Substitutions in a minibinder against a Microvirga tetratricopeptide repeat protein

The target is a tetratricopeptide repeat protein from Microvirga.

Target sequence: MTSPLPLDPVFQLVLEVPTRTPSPDLPRRLTRLFKELASSEPARPVEDIEDQIWALWGSHEDRLAEETMMAAVEAMGSGSLKTARPLLDHLVAKYPGWAEAWNKRATLASIENRDADSLLDIAQTLRLEPRHFGAIAGFGNICLRNGHLNEARAAFQIALSINPHMDDLRDMLENLSPHHLMLH

Starting binder: MTSRAELRRFLFRFFYFDGEYWVFGGRLVPRSPELFSELIEAVRRGASPEELDEIIDDYLRRRR

Co-folded model of the target and the binder:
């Protein structure tokens, strides 16, 4: 008998995303960037808008925090997960208001198939930054691989309402529709 | 071109979609330490975003 994942509390946070206010500590430029991102025809390449959002999410006034984050992400990408874990633990402990630290640790936990830990870190990310389409999509993916299809659909729809340019995610959502599933 | 800022922007754009993929620039990019190493070395050499996309495309073609 396996313990249930803590899906319900995190799903509630995901459903509340449209009504939640981002942390006042986040850079103010994010509000304008998200308005640009939500347009179906942005005035400039979507990739530039996304790059600026990720850069601001990954920025910190403490230079050492940014260096530690860079090291952690590089370790995750190279497969050195045992190196990445203490770095991310340090970041969330020392900088608990930094939404991206929680998100990257949620990513590590998901890579390690520690879905319960990932969900807790996604929750912290969304409490600080409800517009975090990466964390919302990550929640949806955890739901999907654990057989919670309704929750996955809802999460992907919310992520796409924030960033409608995630074409691969839109394809995933289409494959989850009740009509599509009945035909296949 | 080997700027600290470019490496930082590259590194911070990754998030995890499932056990097989990262999401990068709206793309599902296979989670591969080898591909990641190629991309990091290219960024350190000053590769343009277009060159990074080509590296990803070449990797995807090699897996077909």
């Amino acid at each position: 008998m396996t313990s249930p994942l803590p899906l319900d509390p995190v799903f509630q946070l995901v459903l509340e995303v449209p009504t939640r206010t981002p942390s006042p500590d986040l850079p103010r430029r994010l509000t304008r960037l998200f308005k640009e991102l939500a347009s179906s025809e942005p005035a400039r390449p979507v990739e530039d808008i996304e790059d600026q959002i990720w850069a601001l999410w990954g920025s910190h006034e403490d230079r050492l925090a940014e260096e530690t984050m860079m090291a952690a992400v590089e370790a995750m990408g190279s497969g050195s997960l045992k190196t990445a874990r203490p770095l991310l633990d340090h970041l969330v402990a020392k900088y608990p208001g930094w939404a991206e630290a929680w998100n990257k640790r949620a990513t590590l936990a998901s890579i390690e198939n520690r879905d319960a830990d990932s969900l807790l870190d996604i929750a912290q990310t969304l409490r600080l930054e409800p517009r975090h389409f990466g964390a919302i999509a990550g929640f949806g993916n955890i739901c999907l691989r654990n057989g919670h299809l309704n929750e996955a659909r809802a999460a992907f729809q919310i992520a796409l309402s924030i960033n409608p340019h995630m074409d691969d995610l839109r394809d995933m959502l289409e494959n989850l529709s009740p009509h599509h599933l009945m035909l296949h | 071109m080997t700027s600290r800022a470019e490496l930082r922007r590259f590194l911070f754009r990754f998030f995890y979609f499932d056990g097989e993929y990262w999401v990068f620039g709206g793309r599902l990019v296979p989670r591969s330490p080898e591909l990641f190493s190629e991309l990091i070395e290219a960024v350190r050499r000053g590769a343009s975003p277009e060159e990074l996309d080509e590296i990803i495309d070449d990797y995807l073609r090699r897996r077909r």

All structures and outcomes here come from computation, not from experiment.

The first mutant makes Phe12Met and Arg27Asp in the starting binder, our initial reference. Phe12, in the first helix, rests against target Gly58, Met69 and Met70, with a backbone hydrogen bond to Lys104. Arg27, in the second strand, grazes target Asp168. Benchmarked against the reference, the mutant ranks lower for predicted binding. Met12 trades target Met70 for Trp54 and loses the hydrogen bond, while Asp27 puts a negative charge near another. Either could be responsible.

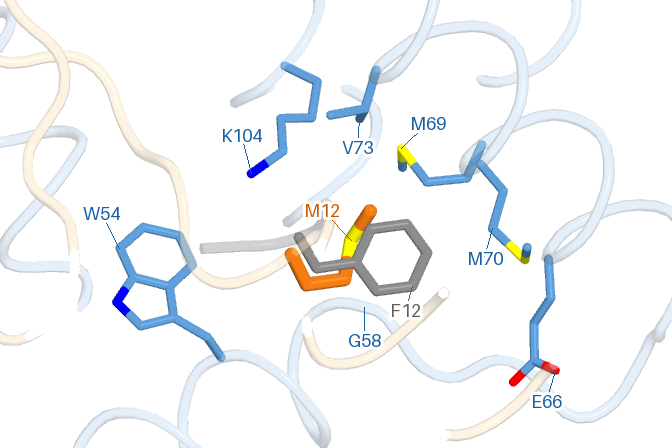
Phe12Met, with the old side chain gray, the new one orange, and target residues including Trp54, Met69 and Met70 blue. Here and below, any dashes link polar atoms that lie close in one sampled model; a bond that most other predictions lack is treated as absent in the text.

Phe36Ile and Arg44Met alter the second helix, where Phe36 lies on target Glu74 and Gly77, and Arg44 forms a salt bridge with that same glutamate. After these substitutions, the binder is predicted to hold on far more loosely than the reference. No reliable pose emerges, but methionine cannot keep the salt bridge, and isoleucine may cover the target helix less well than a flat ring.

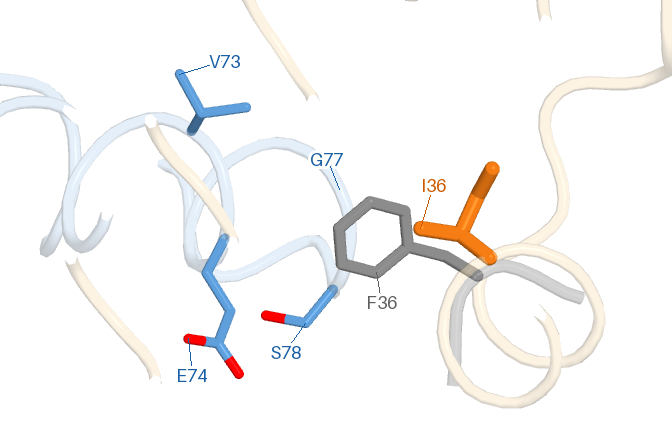
Phe36Ile laid onto the reference pose, near target Glu74 and Gly77.

Next come Arg13Met and Tyr16Leu. Arg13, in the first helix, pairs with target Glu50 and Asp51 and leans on Trp54. Tyr16, in the following loop, touches target Thr107, Ser110 and Ile111. The computed result is weaker binding. The binder's placement is uncertain, though removing a positive charge beside two acids is a plausible cost.

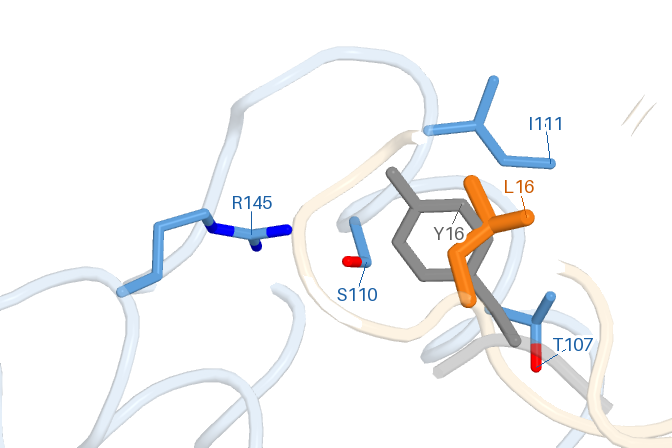
Tyr16Leu beside target Thr107, Ser110 and Ile111.

Arg8Val and Arg9Val remove two charges from the first helix. Arg8 forms a salt bridge with target Glu66, hydrogen-bonds to the backbone of Ala55 and Gly58, and touches Ser59 and Met70. Arg9 pairs with target Asp51. Affinity is estimated to be close to that of the reference, which is retained. However, the binder now sits differently, with Val8 on target Leu15, Ala154 and Ile158, and Val9 on target Arg153 and Ala154. The tie therefore does not show that valines suit the original site.

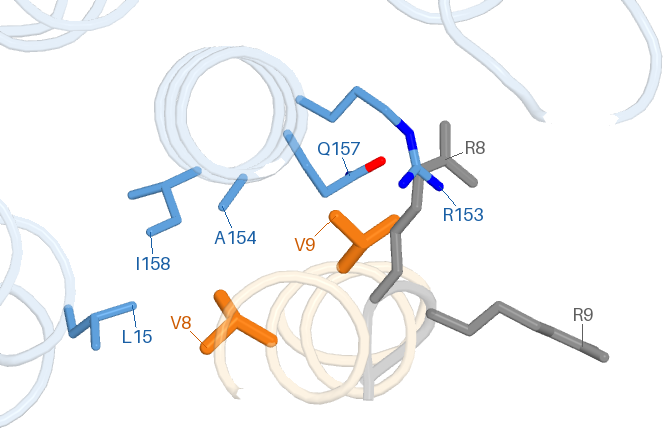
Arg8Val and Arg9Val, with the old binder laid onto the new pose near target Leu15, Arg153, Ala154 and Ile158.

Gly19Gln changes a loop residue that brushes target Arg145, and Phe36Gln replaces the ring on target Glu74 and Gly77. This mutant ranks far below the reference for predicted binding and has no dependable pose. Both replacements of Phe36 thus accompany large losses, suggesting that the ring matters, although neither is tested alone.

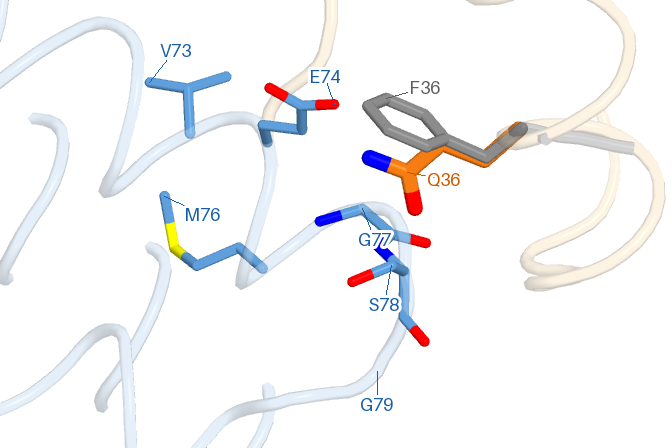
Phe36Gln laid onto the reference pose, near target Val73, Glu74 and Gly77.

Arg8Asn and Arg9Leu revisit the arginines that pair with target Glu66 and Asp51. With these substitutions, the binder is expected to grip far more loosely. Its contacts cannot be assigned with confidence. Losing both salt bridges probably undermines the original site, which would also fit the valine mutant's change of pose.

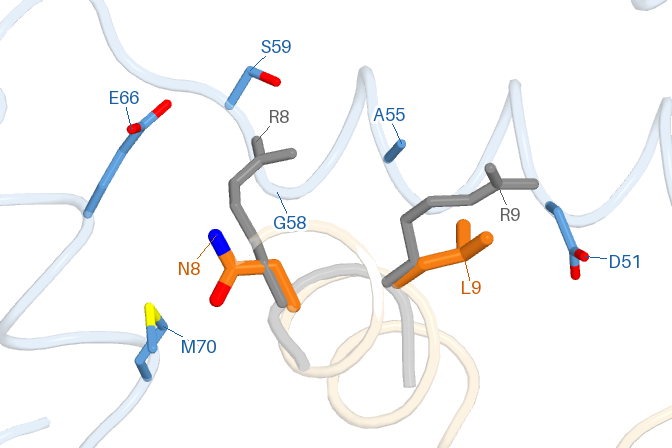
Arg8Asn and Arg9Leu with target Asp51, Glu66 and Met70.

Leu11Gly comes with Gly26Ala. Leu11, in the first helix, nestles among target Met70, Val73 and Glu74, while loop residue Gly26 skims target Asp168. Computation gives far weaker binding, with no trustworthy pose. Glycine removes a hydrophobic side chain and tends to destabilize helices, making position 11 the likelier cause.

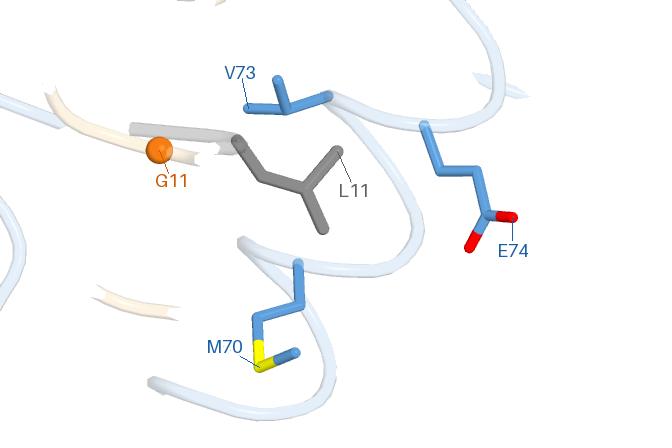
Leu11Gly laid onto the reference pose, facing target Met70, Val73 and Glu74.

Gly26Ala appears again, now with Arg31His, which changes a loop residue resting on target Ile111. Estimated affinity is about that of the reference, and neither substitution is kept. Ala26 gains contact with target Asp167 and a backbone hydrogen bond to Asp168, while His31 scarcely reaches target Met76 and Ile111. The gain and loss may cancel. Alanine seems tolerated here, adding to the suspicion of Leu11Gly.

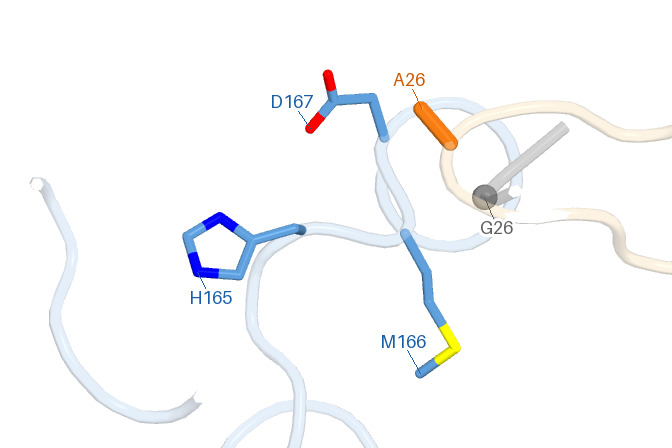
Gly26Ala beside target His165, Met166 and Asp167.

The next mutant carries Arg4Tyr and Phe15Gln. Arg4, early in the first helix, pairs with target Glu67 and touches Met70. Loop residue Phe15 lies against target Trp54 and Gly134. The mutant ranks far higher for predicted binding and becomes the reference. Tyr4 hydrogen-bonds to target Arg63 and Glu66 and packs against Arg63 and Met70, while Gln15 keeps the contact with target Trp54. Elsewhere, binder Ile40 reaches target Glu74, though binder Arg8 and Phe12 each lose a hydrogen bond. Tyrosine's combination of ring and hydroxyl may suit this partly polar patch, but the credit cannot be divided between the substitutions.

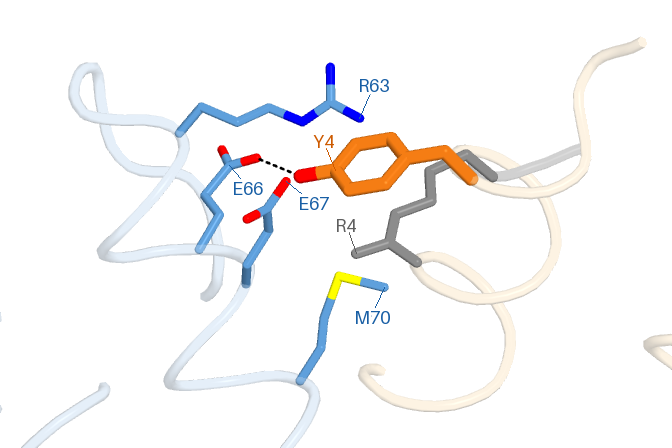
Arg4Tyr among target Arg63, Glu66, Glu67 and Met70.

Phe17Leu and Leu28Phe follow. Loop residue Phe17 touches target Met172 and bonds through its backbone to Asn141. Leu28, in the second strand, meets target Asp168. After this exchange, the modelled hold is looser than the reference's. Leu17 keeps its bond and contacts target Ala137 and Asn141, while Phe28 reaches target Met172 and adds a backbone bond to Asp168. Binder Trp22 loses target Ile111, but the contacts do not clearly explain the decline.

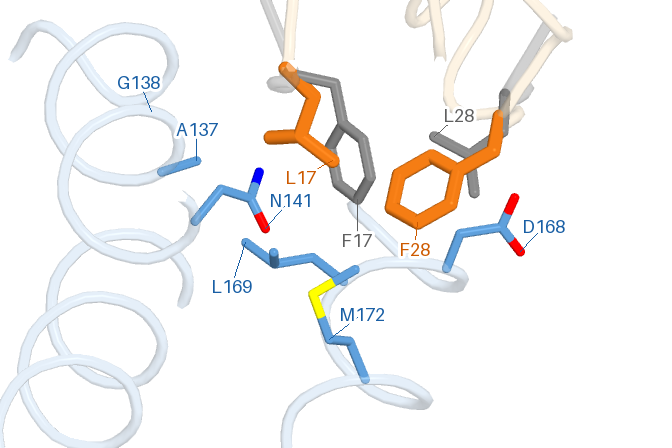
Phe17Leu and Leu28Phe near target Ala137, Asn141, Asp168 and Met172.

Arg8His and Leu11Phe change the partner of target Glu66 and the leucine lying on target Met70, Val73 and Glu74. Computed binding is far weaker, and the pose is unresolved. Histidine is shorter than arginine and mostly uncharged, and phenylalanine may be too bulky for the leucine's place.

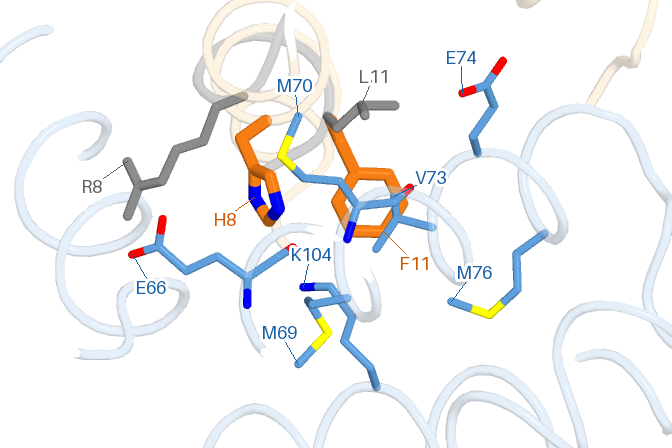
Arg8His and Leu11Phe laid onto the reference pose, near target Glu66, Met70 and Val73.

Arg8Lys is paired with Gly25Arg. Arg8 currently contacts target Ala55, Ser59, Glu66 and Met70, and loop residue Gly25 only just reaches target Glu47. Affinity is estimated to be higher, so both substitutions enter the reference. Lys8 keeps the salt bridge to target Glu66 and hydrogen-bonds to Ser59, while Arg25 adds a salt bridge to target Asp51. Binder Arg13 also regains target Glu50 and Trp54. Keeping one positive charge and adding another probably suits this acidic surface.

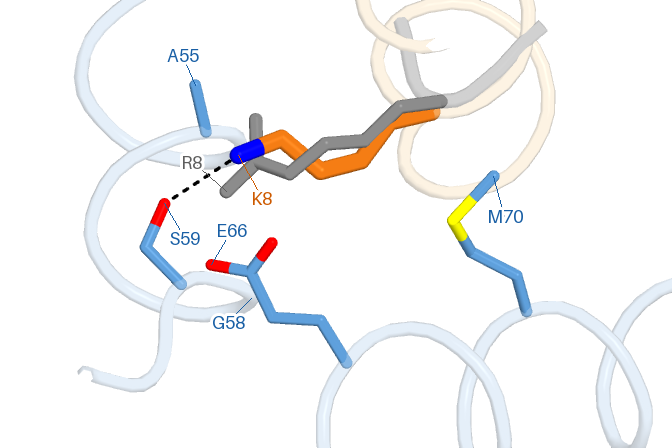
Arg8Lys beside target Ser59, Glu66 and Met70.

Arg13Asn and Tyr16Val shorten two side chains. Arg13 engages target Glu50, Asp51 and Trp54, and Tyr16 covers target Thr107, Ser110 and Ile111. Against the reference, predicted binding ranks lower. Asn13 offers a hydrogen bond to target Asp51 in place of two salt bridges, and Val16 no longer reaches target Ser110. Lost charge and lost reach may both contribute.

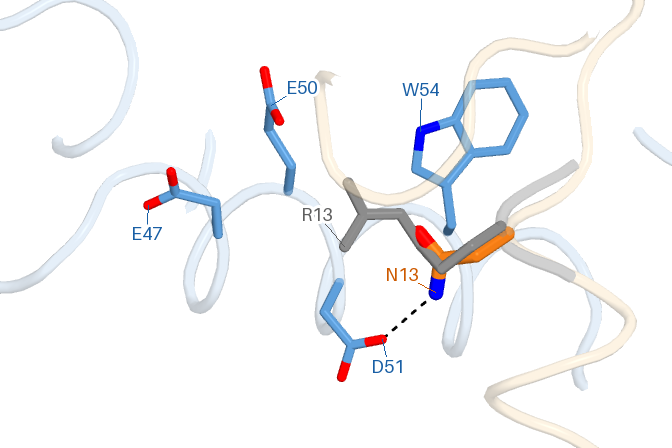
Arg13Asn with target Glu47, Glu50, Asp51 and Trp54.

Lys8Arg and Gln15Pro act on the lysine next to target Ser59, Glu66 and Met70 and the glutamine on target Trp54. The binder is then predicted to hold on far more loosely. Arg8 keeps the salt bridge but lacks the bond to target Ser59. Pro15 still meets target Trp54, yet its neighbors let go: Tyr16 loses target Ser110 and Ile111, and Phe17 its bond to target Asn141. This suggests that proline's constrained backbone distorts the loop.

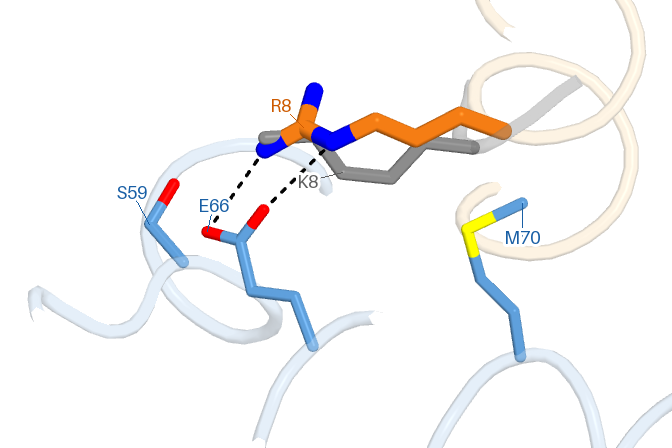
Lys8Arg beside target Ser59, Glu66 and Met70.

Phe12Met returns, this time with Tyr16Met. Phe12 sits on target Gly58, Met69 and Met70, and Tyr16 on target Thr107, Ser110 and Ile111. Computed binding is tighter, and the mutant becomes the reference. Met16 contacts target Ala106, Thr107, Ser110, Ile122 and Gly138, perhaps because its flexible chain reaches where tyrosine, leucine and valine cannot. The backbones of binder Met12 and Phe14 bond to target Lys104, and Gln15 bonds to target Asn103, although Phe17 loses its bond to target Asn141. Phe12Met accompanied a loss earlier, with a different partner and reference, so its own contribution is unclear.

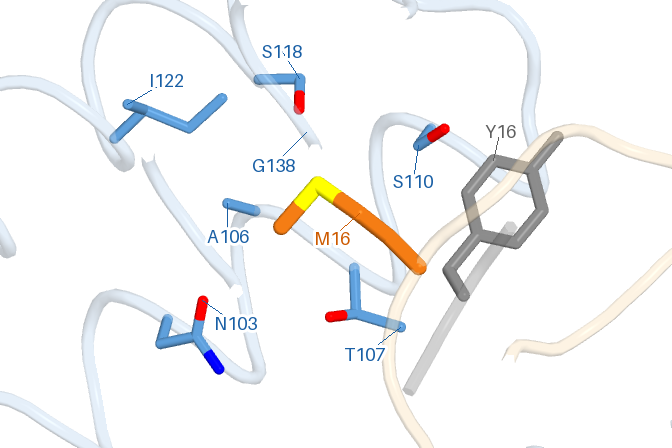
Tyr16Met among target Ala106, Thr107, Ser110, Ile122 and Gly138.

Gln15Leu is combined with Pro33His. Gln15 now touches target Trp54 and Gly134 and hydrogen-bonds to Asn103 and the Gly134 backbone. Pro33, in the second helix, rests on target Ser78. Estimated affinity is far below the reference's, with no convincing pose. Leucine cannot make glutamine's side-chain hydrogen bonds, but a poor fit of histidine could also be the cause.

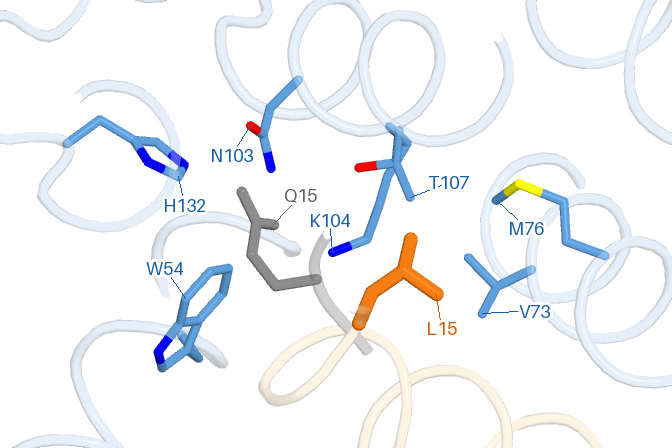
Gln15Leu laid onto the reference pose, near target Trp54, Asn103 and Lys104.

The best design overall carries Arg4Tyr, Arg8Lys, Phe12Met, Phe15Gln, Tyr16Met and Gly25Arg. It is predicted to bind far better than the starting binder, and its interface is modelled with confidence.

Final binder: MTSYAELKRFLMRFQMFDGEYWVFRGRLVPRSPELFSELIEAVRRGASPEELDEIIDDYLRRRR

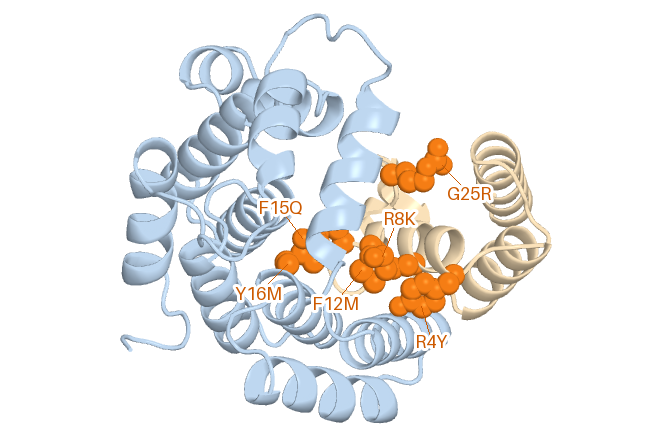
The final complex, with the target pale blue, the binder pale orange, and side chains that differ from the start as orange spheres.

The predictions favor a binder that meets this target's acids with positive charges: Lys8 for target Glu66, Arg13 for target Glu50 and Asp51, Arg44 for target Glu74, and Arg25 for target Asp51 or, in the final model, Glu47. They also favor hydrophobic packing, with Leu11 on target Met70 and Val73, Met12 or Phe12 on target Gly58 and Met69, and Phe36 over target Gly77. The preferred design adds a hydrogen-bonding ring at binder position 4, glutamine at 15 and flexible methionine at 16.

Because the substitutions come in pairs, these single-position preferences remain inferences. With that caution, the predictions argue against removing the charge at binder positions 8, 13 or 44, putting glycine or a bulky ring at 11, placing proline or leucine at 15, using short branched side chains at 16, and giving up the aromatic ring at 36.